The target was a phosphopantetheine-binding protein from Flavobacterium psychroterrae.

Target sequence: QYVAPVTDLEIELVKIWQEVLGVETIGITDNFFELGGHSLSATVVINKIMKSLNIEISLRDFLFKNDIRGIAEVISEREWLTTEVSFKNEIII

Starting nanobody (the binder), numbered sequentially along the chain: QVQLQESGGGLVQPGGSLRLSCAASGDNFFIHVAGWYRQAPGHQRELVAVKRISGPPEYTESVKGRFTISRDNARKMVYLQMNSLKPEDTAVYYCNAIISFPGLLNPEAYNYWGQGTQVTVSS

Backbone model:
């Protein structure tokens, strides 16, 4: 079942996967390997994520999660993405 | 070095609309969190809207349904669409961004502010 990207991160990840895999329609729960991915193309994706977003993901984490929702969860745990923004705080990590 | 510059403020009648823009300029940077704050005379600066790359936009209660924050990541632009404006929305509006730079292991994020743009809603 197709699950559309919602966040800016998910949208960018879909775009990167489309470029690397050559697949037009990618849902955020679609399995990377079922779409034709493999370890080499995963490395290409990881490098594009670093270049596009300045975010590093290990190959281990990428292969373990195997879909965009899972990858986005790993990325979202970055300290500077989870820091609260409020009237009392200016956040610098 | 990154600079944030707001534009789009002005004088508007109650019920009107304005669109604020924030242009981020500099060498090789990535915006991870974008926000809009406002400060009225005699009041503390308050958060209006925030958008992380990883989540949905969030708004202070008084602007929900009226304001929309958006981003154009390719152009390094952040926007605030303000509809159904009220005199209570009168303030200086500041663009805020949490930004990282390439080439750092475990990159640190840096907090940047614009200079502000005045929004005045006539009473």
């Amino acid at each position: 079942q197709y699950v559309a990207p919602v966040t800016d991160l998910e949208i960018e990840l879909v775009k990167i996967w489309q470029e690397v895999l050559g697949v037009e329609t990618i849902g955020i729960t679609d399995n990377f390997f079922e779409l034709g991915g493999h370890s080499l193309s995963a490395t290409v994706v990881i490098n594009k994520i670093m270049k596009s977003l300045n975010i590093e993901i290990s190959l281990r984490d990428f292969l373990f999660k195997n879909d965009i929702r899972g990858i986005a969860e790993v990325i979202s745990e970055r300290e500077w993405l989870t820091t609260e923004v409020s009237f009392k705080n200016e956040i610098i990590i | 070095q990154v600079q944030l510059q707001e534009s789009g403020g002005g004088l508007v009648q109650p019920g009107g609309s304005l669109r604020l823009s924030c242009a981020a300029s500099g060498d090789n940077f990535f915006i991870h969190v974008a926000g809009w704050y406002r400060q009225a005379p005699g009041h503390q600066r308050e958060l209006v809207a925030v958008k992380r790359i990883s989540g949905p936009p969030e708004y202070t209660e008084s602007v929900k349904g009226r304001f929309t924050i958006s981003r154009d990541n390719a152009r390094k632009m952040v926007y605030l669409q303000m509809n159904s404006l009220k005199p209570e929305d009168t303030a200086v509006y500041y663009c805020n961004a949490i930004i990282s730079f390439p080439g750092l292991l475990n990159p640190e994020a840096y907090n940047y502010w614009g200079q502000g743009t005045q929004v005045t809603v006539s009473s």

All structures and binding outcomes here came from computation rather than experiment.

## Design 1

In summary, binder mutations Val33Thr and Asn111Asp were a large predicted setback against the starting reference. Val33 in CDR1 had only grazed target Trp80 and Leu81, and Asn111 in CDR3 had grazed target Glu90. The variant could not be placed reliably. Aspartate beside a glutamate may have been repelled, but such slight contacts left the size of the loss unexplained.

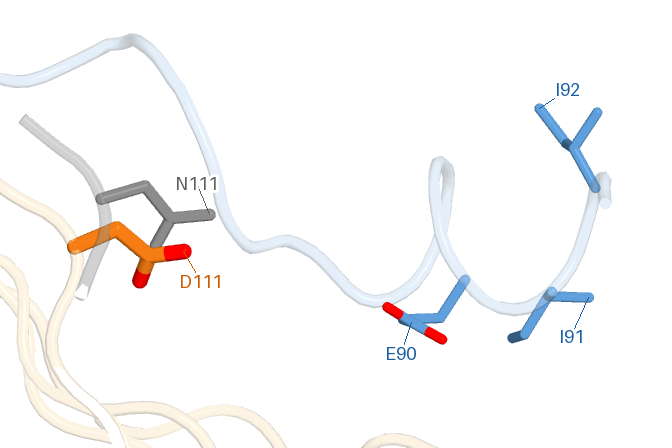
Asn111Asp near target Glu90, Ile91 and Ile92, with the old side chain gray, the new one orange and target residues blue. Throughout, dashed lines are the polar contacts of just the one model drawn; the description keeps to bonds found in a majority of the models.

## Design 2

Ser100Val and Pro107Leu left the binder's predicted hold much looser than the reference's. In CDR3, Ser100 had hydrogen-bonded to target Asn54, and the Pro107 backbone to target Trp80. Valine lacked serine's hydroxyl, and leucine removed proline's constraint on the loop. Either could have mattered, but no dependable pose emerged to show which.

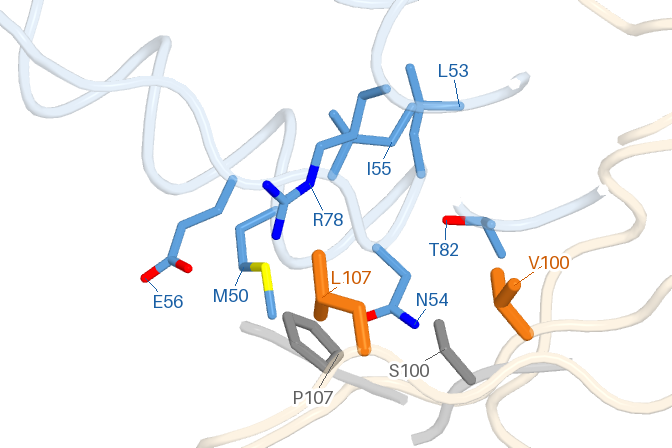
Pro107Leu and Ser100Val with target Asn54, Arg78 and Thr82.

## Design 3

The takeaway for Ser54Pro and Asn111His was that predicted binding deteriorated sharply. Ser54 in CDR2 had rested against target Ser76, while Asn111 had lain at the margin by target Glu90. The new arrangement was uncertain. Proline may have distorted CDR2 next to binder Ile53, which shared a backbone hydrogen bond with target Leu9.

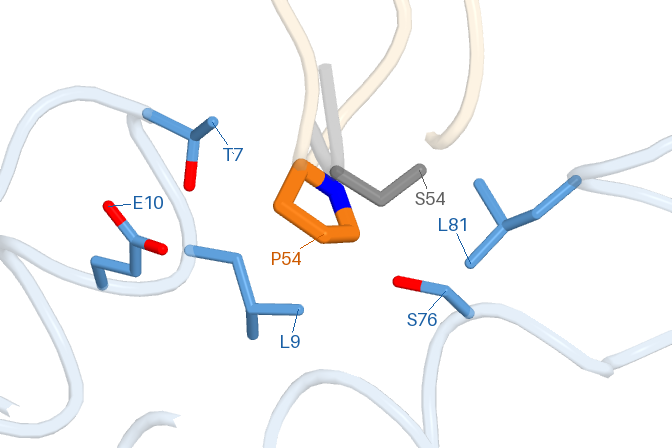
Ser54Pro, laid onto the reference pose, with target Leu9, Ser76 and Leu81.

## Design 4

Phe30Tyr with Ser54Leu amounted to a major computed setback. Phe30 in CDR1 had lain against the target stretch from Lys51 to Asn54, and binder Ser54 against target Ser76. Tyrosine added a hydroxyl and leucine added bulk, so crowding at either site was plausible, though the model settled on no clear pose.

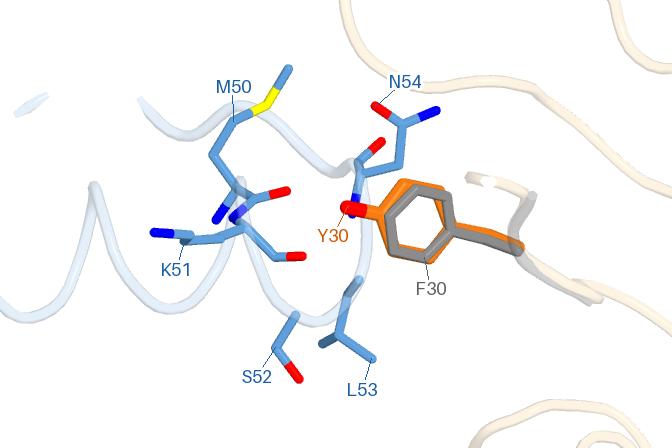
Phe30Tyr, laid onto the reference pose, with target Lys51, Ser52, Leu53 and Asn54.

## Design 5

Arg52Lys and Phe101Ser loosened the modelled grip. Arg52 in CDR2 had packed against target Leu81 and hydrogen-bonded to the backbone of Leu81 and Thr83, while the Phe101 backbone in CDR3 had bonded to target Asn54. The variant's placement was unreliable. Lysine kept the charge but perhaps could not bridge carbonyls as arginine's broad guanidinium group did. Losing the Phe101 ring may also have mattered.

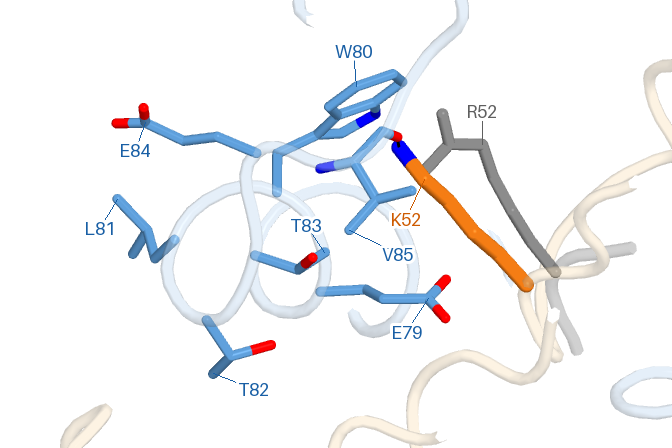
Arg52Lys with target Leu81, Thr82 and Thr83.

## Design 6

With Ile53Val and Ser100Arg, predicted binding fell steeply. Besides its backbone bond to target Leu9, Ile53 in CDR2 had leaned on target Leu81, and the shorter valine may have filled that space less well. Arginine put a long, charged chain where Ser100 had bonded to target Asn54. Without a trustworthy pose, neither explanation could be checked.

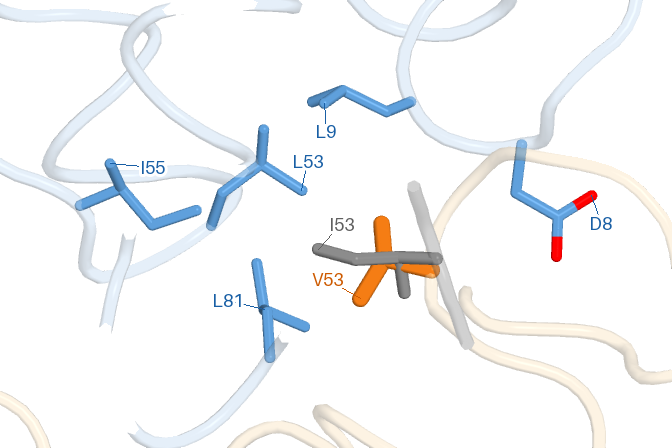
Ile53Val, laid onto the reference pose, with target Leu9, Ile55 and Leu81.

## Design 7

The summary for Phe30Tyr and Ser100Thr was a large predicted setback, with no well-defined complex. Both mutations were conservative: tyrosine retained the ring that had met target Lys51 through Asn54, and threonine retained the hydroxyl that had bonded to target Asn54. Phe30Tyr had now appeared in two poor designs, which cast suspicion on it without isolating it.

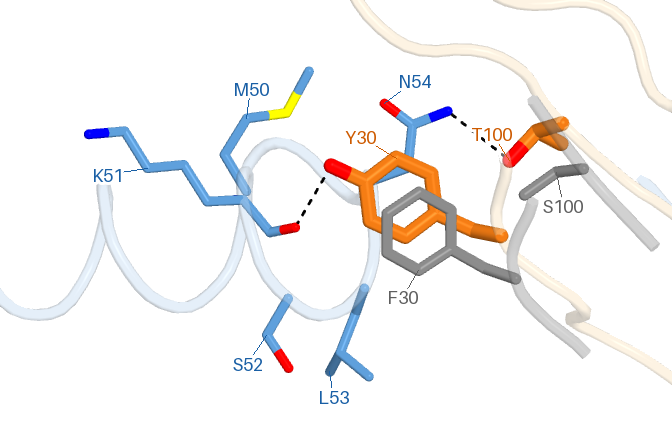
Phe30Tyr and Ser100Thr with target Ser52, Leu53 and Asn54.

## Design 8

Glu108Tyr and Ala109Glu left the expected hold looser than the reference's. These CDR3 positions had packed against target Ile93 and Trp80, respectively. The variant's contacts could not be established. Replacing alanine's methyl group with a carboxylate may have been costly beside the largely nonpolar tryptophan, although the new tyrosine could equally have been responsible.

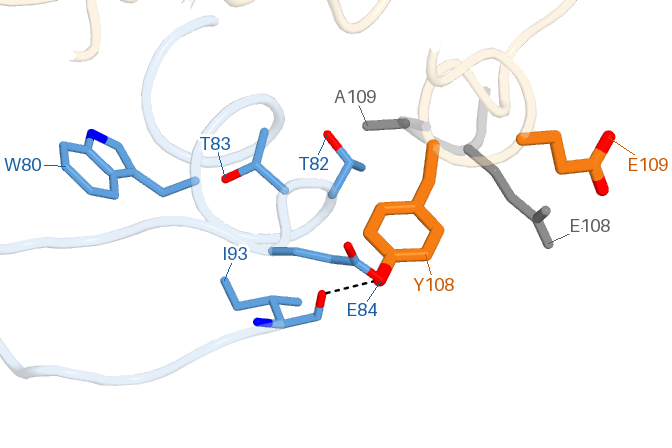
Glu108Tyr and Ala109Glu with target Trp80, Glu84 and Ile93.

## Design 9

For Val33Tyr and Ile53Glu, the takeaway was a severe drop in predicted binding. Val33 had brushed target Trp80 and Leu81, and Ile53 had packed against that same leucine. No credible pose resulted. A bulky ring and a negative charge may both have fitted poorly against this hydrophobic patch.

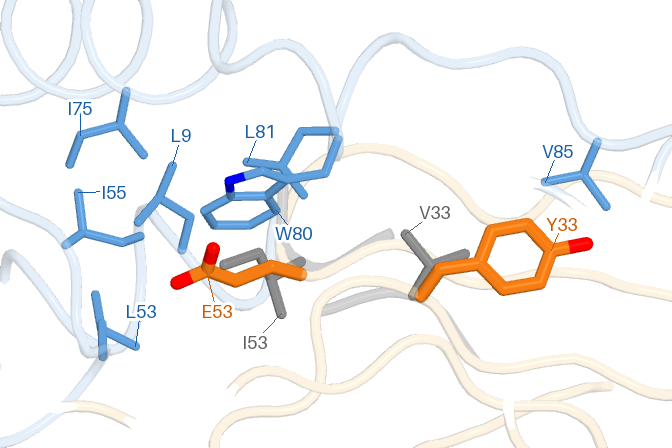
Ile53Glu and Val33Tyr, laid onto the reference pose, with target Leu9, Trp80 and Leu81.

## Design 10

Gly55Ser with Ala109Leu was a neutral change in the prediction. Serine in CDR2 skimmed target Thr7 as glycine had, and leucine took over alanine's packing against target Trp80. The binder shifted, losing the contact of its His32 with target Ile55 and the bond from its Arg52 to the target Leu81 backbone. The added bulk brought no net benefit, so the starting design remained the reference.

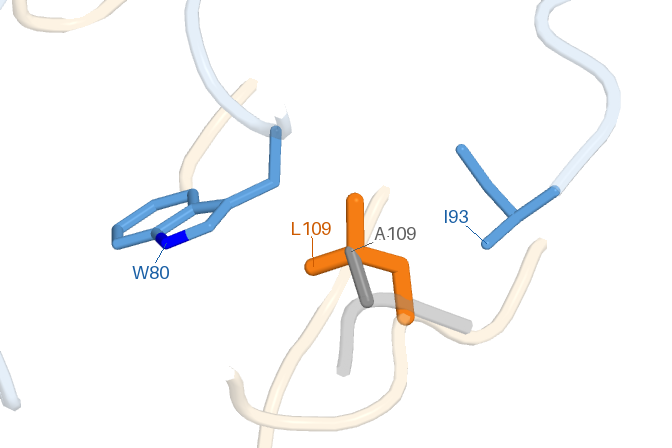
Ala109Leu with target Trp80 and Ile93.

## Design 11

Pro102Gly and Asn111Asp weakened the computed hold. Both CDR3 residues had made only glancing contacts, with target Asn54 and Glu90 respectively, and the variant's position was unresolved. Glycine may have made the loop too flexible, while aspartate again brought negative charge toward an acidic residue.

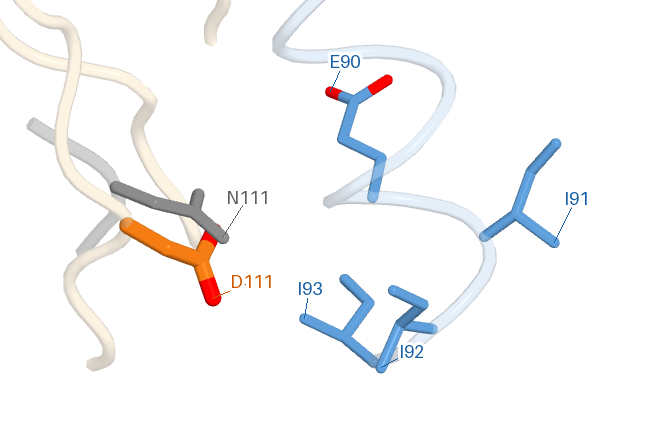
Asn111Asp with target Glu90, Ile91 and Ile93.

## Design 12

The takeaway for Pro56Val and Pro107Ala was that predicted binding improved. In CDR2, Val56 brushed target Val6 as well as Thr7, which proline had also grazed. In CDR3, Ala107 gave up the backbone bond to target Trp80 and only lightly met target Thr82. These contacts did not explain the gain, though removing the prolines may have let the loops relax into the shifted pose. Both mutations were carried forward in the new reference.

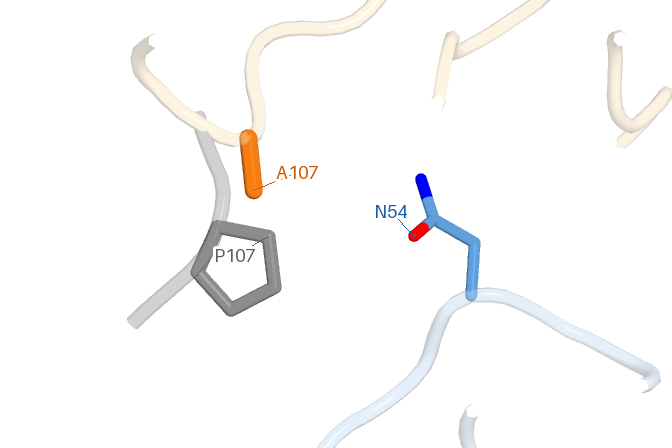
Pro107Ala with target Asn54.

## Design 13

In summary, Val33Ile and Ala109Leu were a large predicted setback against the new reference. Val33 had skimmed target Trp80, whereas isoleucine packed against target Glu79, Thr83 and Val85. Position 109 stayed peripheral, exchanging light contacts with target Ser86 and Phe87 for Thr82 and Ile93 while keeping Thr83. The binder moved, and its Arg52 gained packing against target Glu79. Extra contact thus did not ensure a better result, and the cause of the loss was unclear.

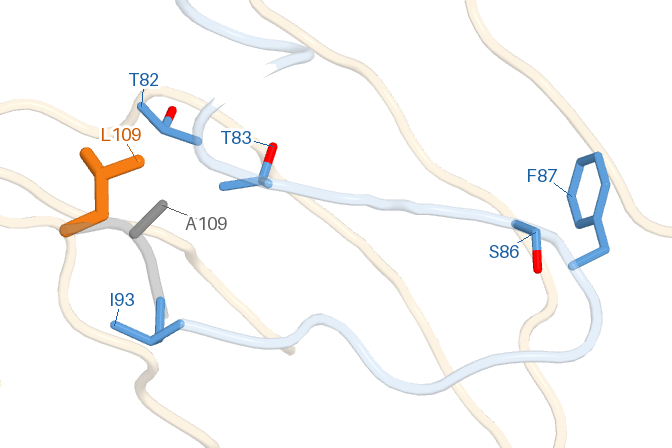
Ala109Leu with target Thr82, Thr83, Phe87 and Ile93.

## Design 14

Ala109Asn and Asn111Asp left the modelled hold looser. Ala109 had grazed target Thr83, Ser86 and Phe87, and Asn111 had grazed target Asn89 through Ile91. After the binder shifted, neither replacement kept a consistent contact. Every design containing Asn111Asp had fared worse, in keeping with repulsion from target Glu90, but it always came with another mutation.

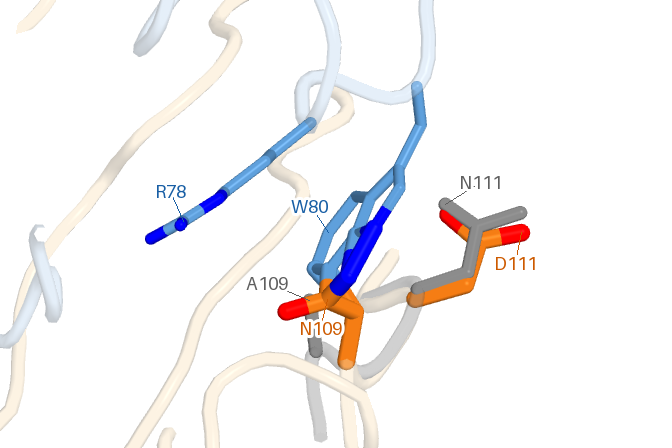
Asn111Asp and Ala109Asn, with the earlier binder laid onto the new pose, alongside target Arg78 and Trp80.

## Design 15

With Ile98Arg and Ser100His in CDR3, predicted binding improved. Ile98 had packed against target Phe87, whereas arginine hydrogen-bonded to the backbone of target Trp80, Leu81 and Thr83. Carbonyls left exposed at a helix end suit a positively charged donor, which may explain the fit. Histidine traded serine's bond to target Asn54 for packing against Trp80.

As the pose shifted, binder His32 gained a bond to the target Leu53 backbone, and Pro102 settled against target Met50 and Asn54. Binder Phe30 lost its packing with target Ser52 and Asn54, and Phe101 lost its backbone bond to the latter. Neither mutation could be credited alone, and both entered the reference.

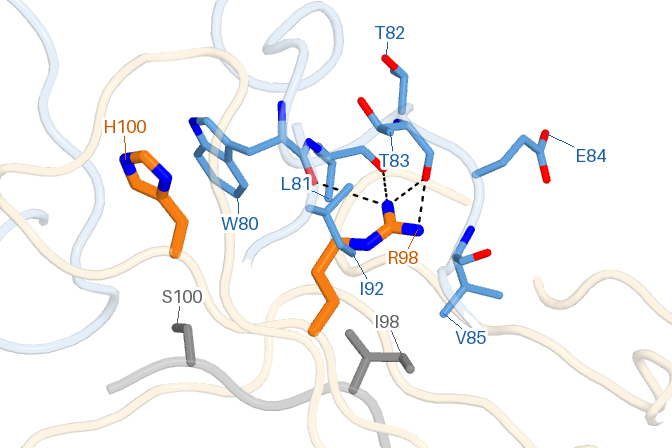
Ile98Arg and Ser100His with target Trp80, Leu81 and Thr83.

## Design 16

Ala107Leu with Ala109Val proved a major computed setback, leaving no reliable pose. In the reference, Ala107 had nestled against target Glu79, while Ala109 had skimmed target Trp80 and Glu90. Branched side chains may have crowded the loop. Leucine at 107 had also featured in the much poorer Design 2, though never alone.

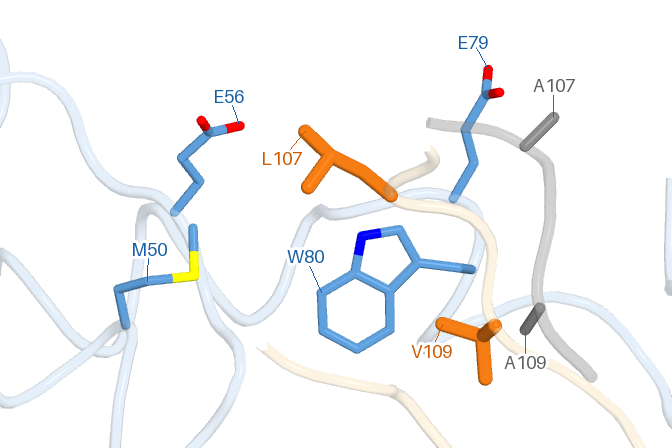
Ala107Leu and Ala109Val, laid onto the reference pose, with target Glu79 and Trp80.

## What the predictions favored

Design 15 was the best overall, carrying Pro56Val, Ile98Arg, Ser100His and Pro107Ala. It had a confidently modelled interface and far better predicted binding than the start.

Final sequence: QVQLQESGGGLVQPGGSLRLSCAASGDNFFIHVAGWYRQAPGHQRELVAVKRISGVPEYTESVKGRFTISRDNARKMVYLQMNSLKPEDTAVYYCNARIHFPGLLNAEAYNYWGQGTQVTVSS

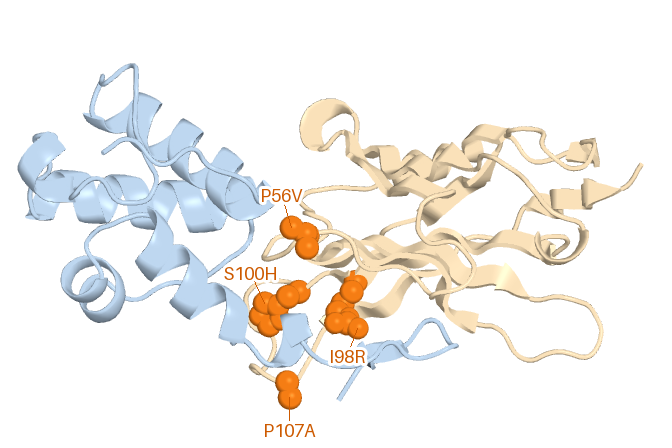
The whole final complex, with the target pale blue, the binder pale orange and side chains that differ from the start as orange spheres.

The predictions favored a binder gathered around target Trp80 and Leu81. Arginines at binder positions 52 and 98 donated hydrogen bonds to the backbone there, histidines at 32 and 100 packed against the tryptophan, and the Asn106 backbone bonded to it. Hydrophobic Ile53 and small Ser54 covered the leucine, with Ile53 also pairing its backbone with target Leu9.

Around this center, binder Phe30 met target Leu53, Pro102 met target Met50 and Asn54, and Asn111 bonded to the target Ser86 backbone. The framework contributed too: Tyr37, Arg45 and Trp113 covered target Val85 and Phe87, while Arg71 formed a salt bridge with target Asp8.

With the caveat that mutations always came in pairs, the predictions favored keeping Phe30, Val33, Arg52, Ile53 and Ser54, with histidine at 100 and a small alanine at 107. They argued against valine, threonine or arginine at 100, leucine at 107, and added negative charge at 53, 109 or 111.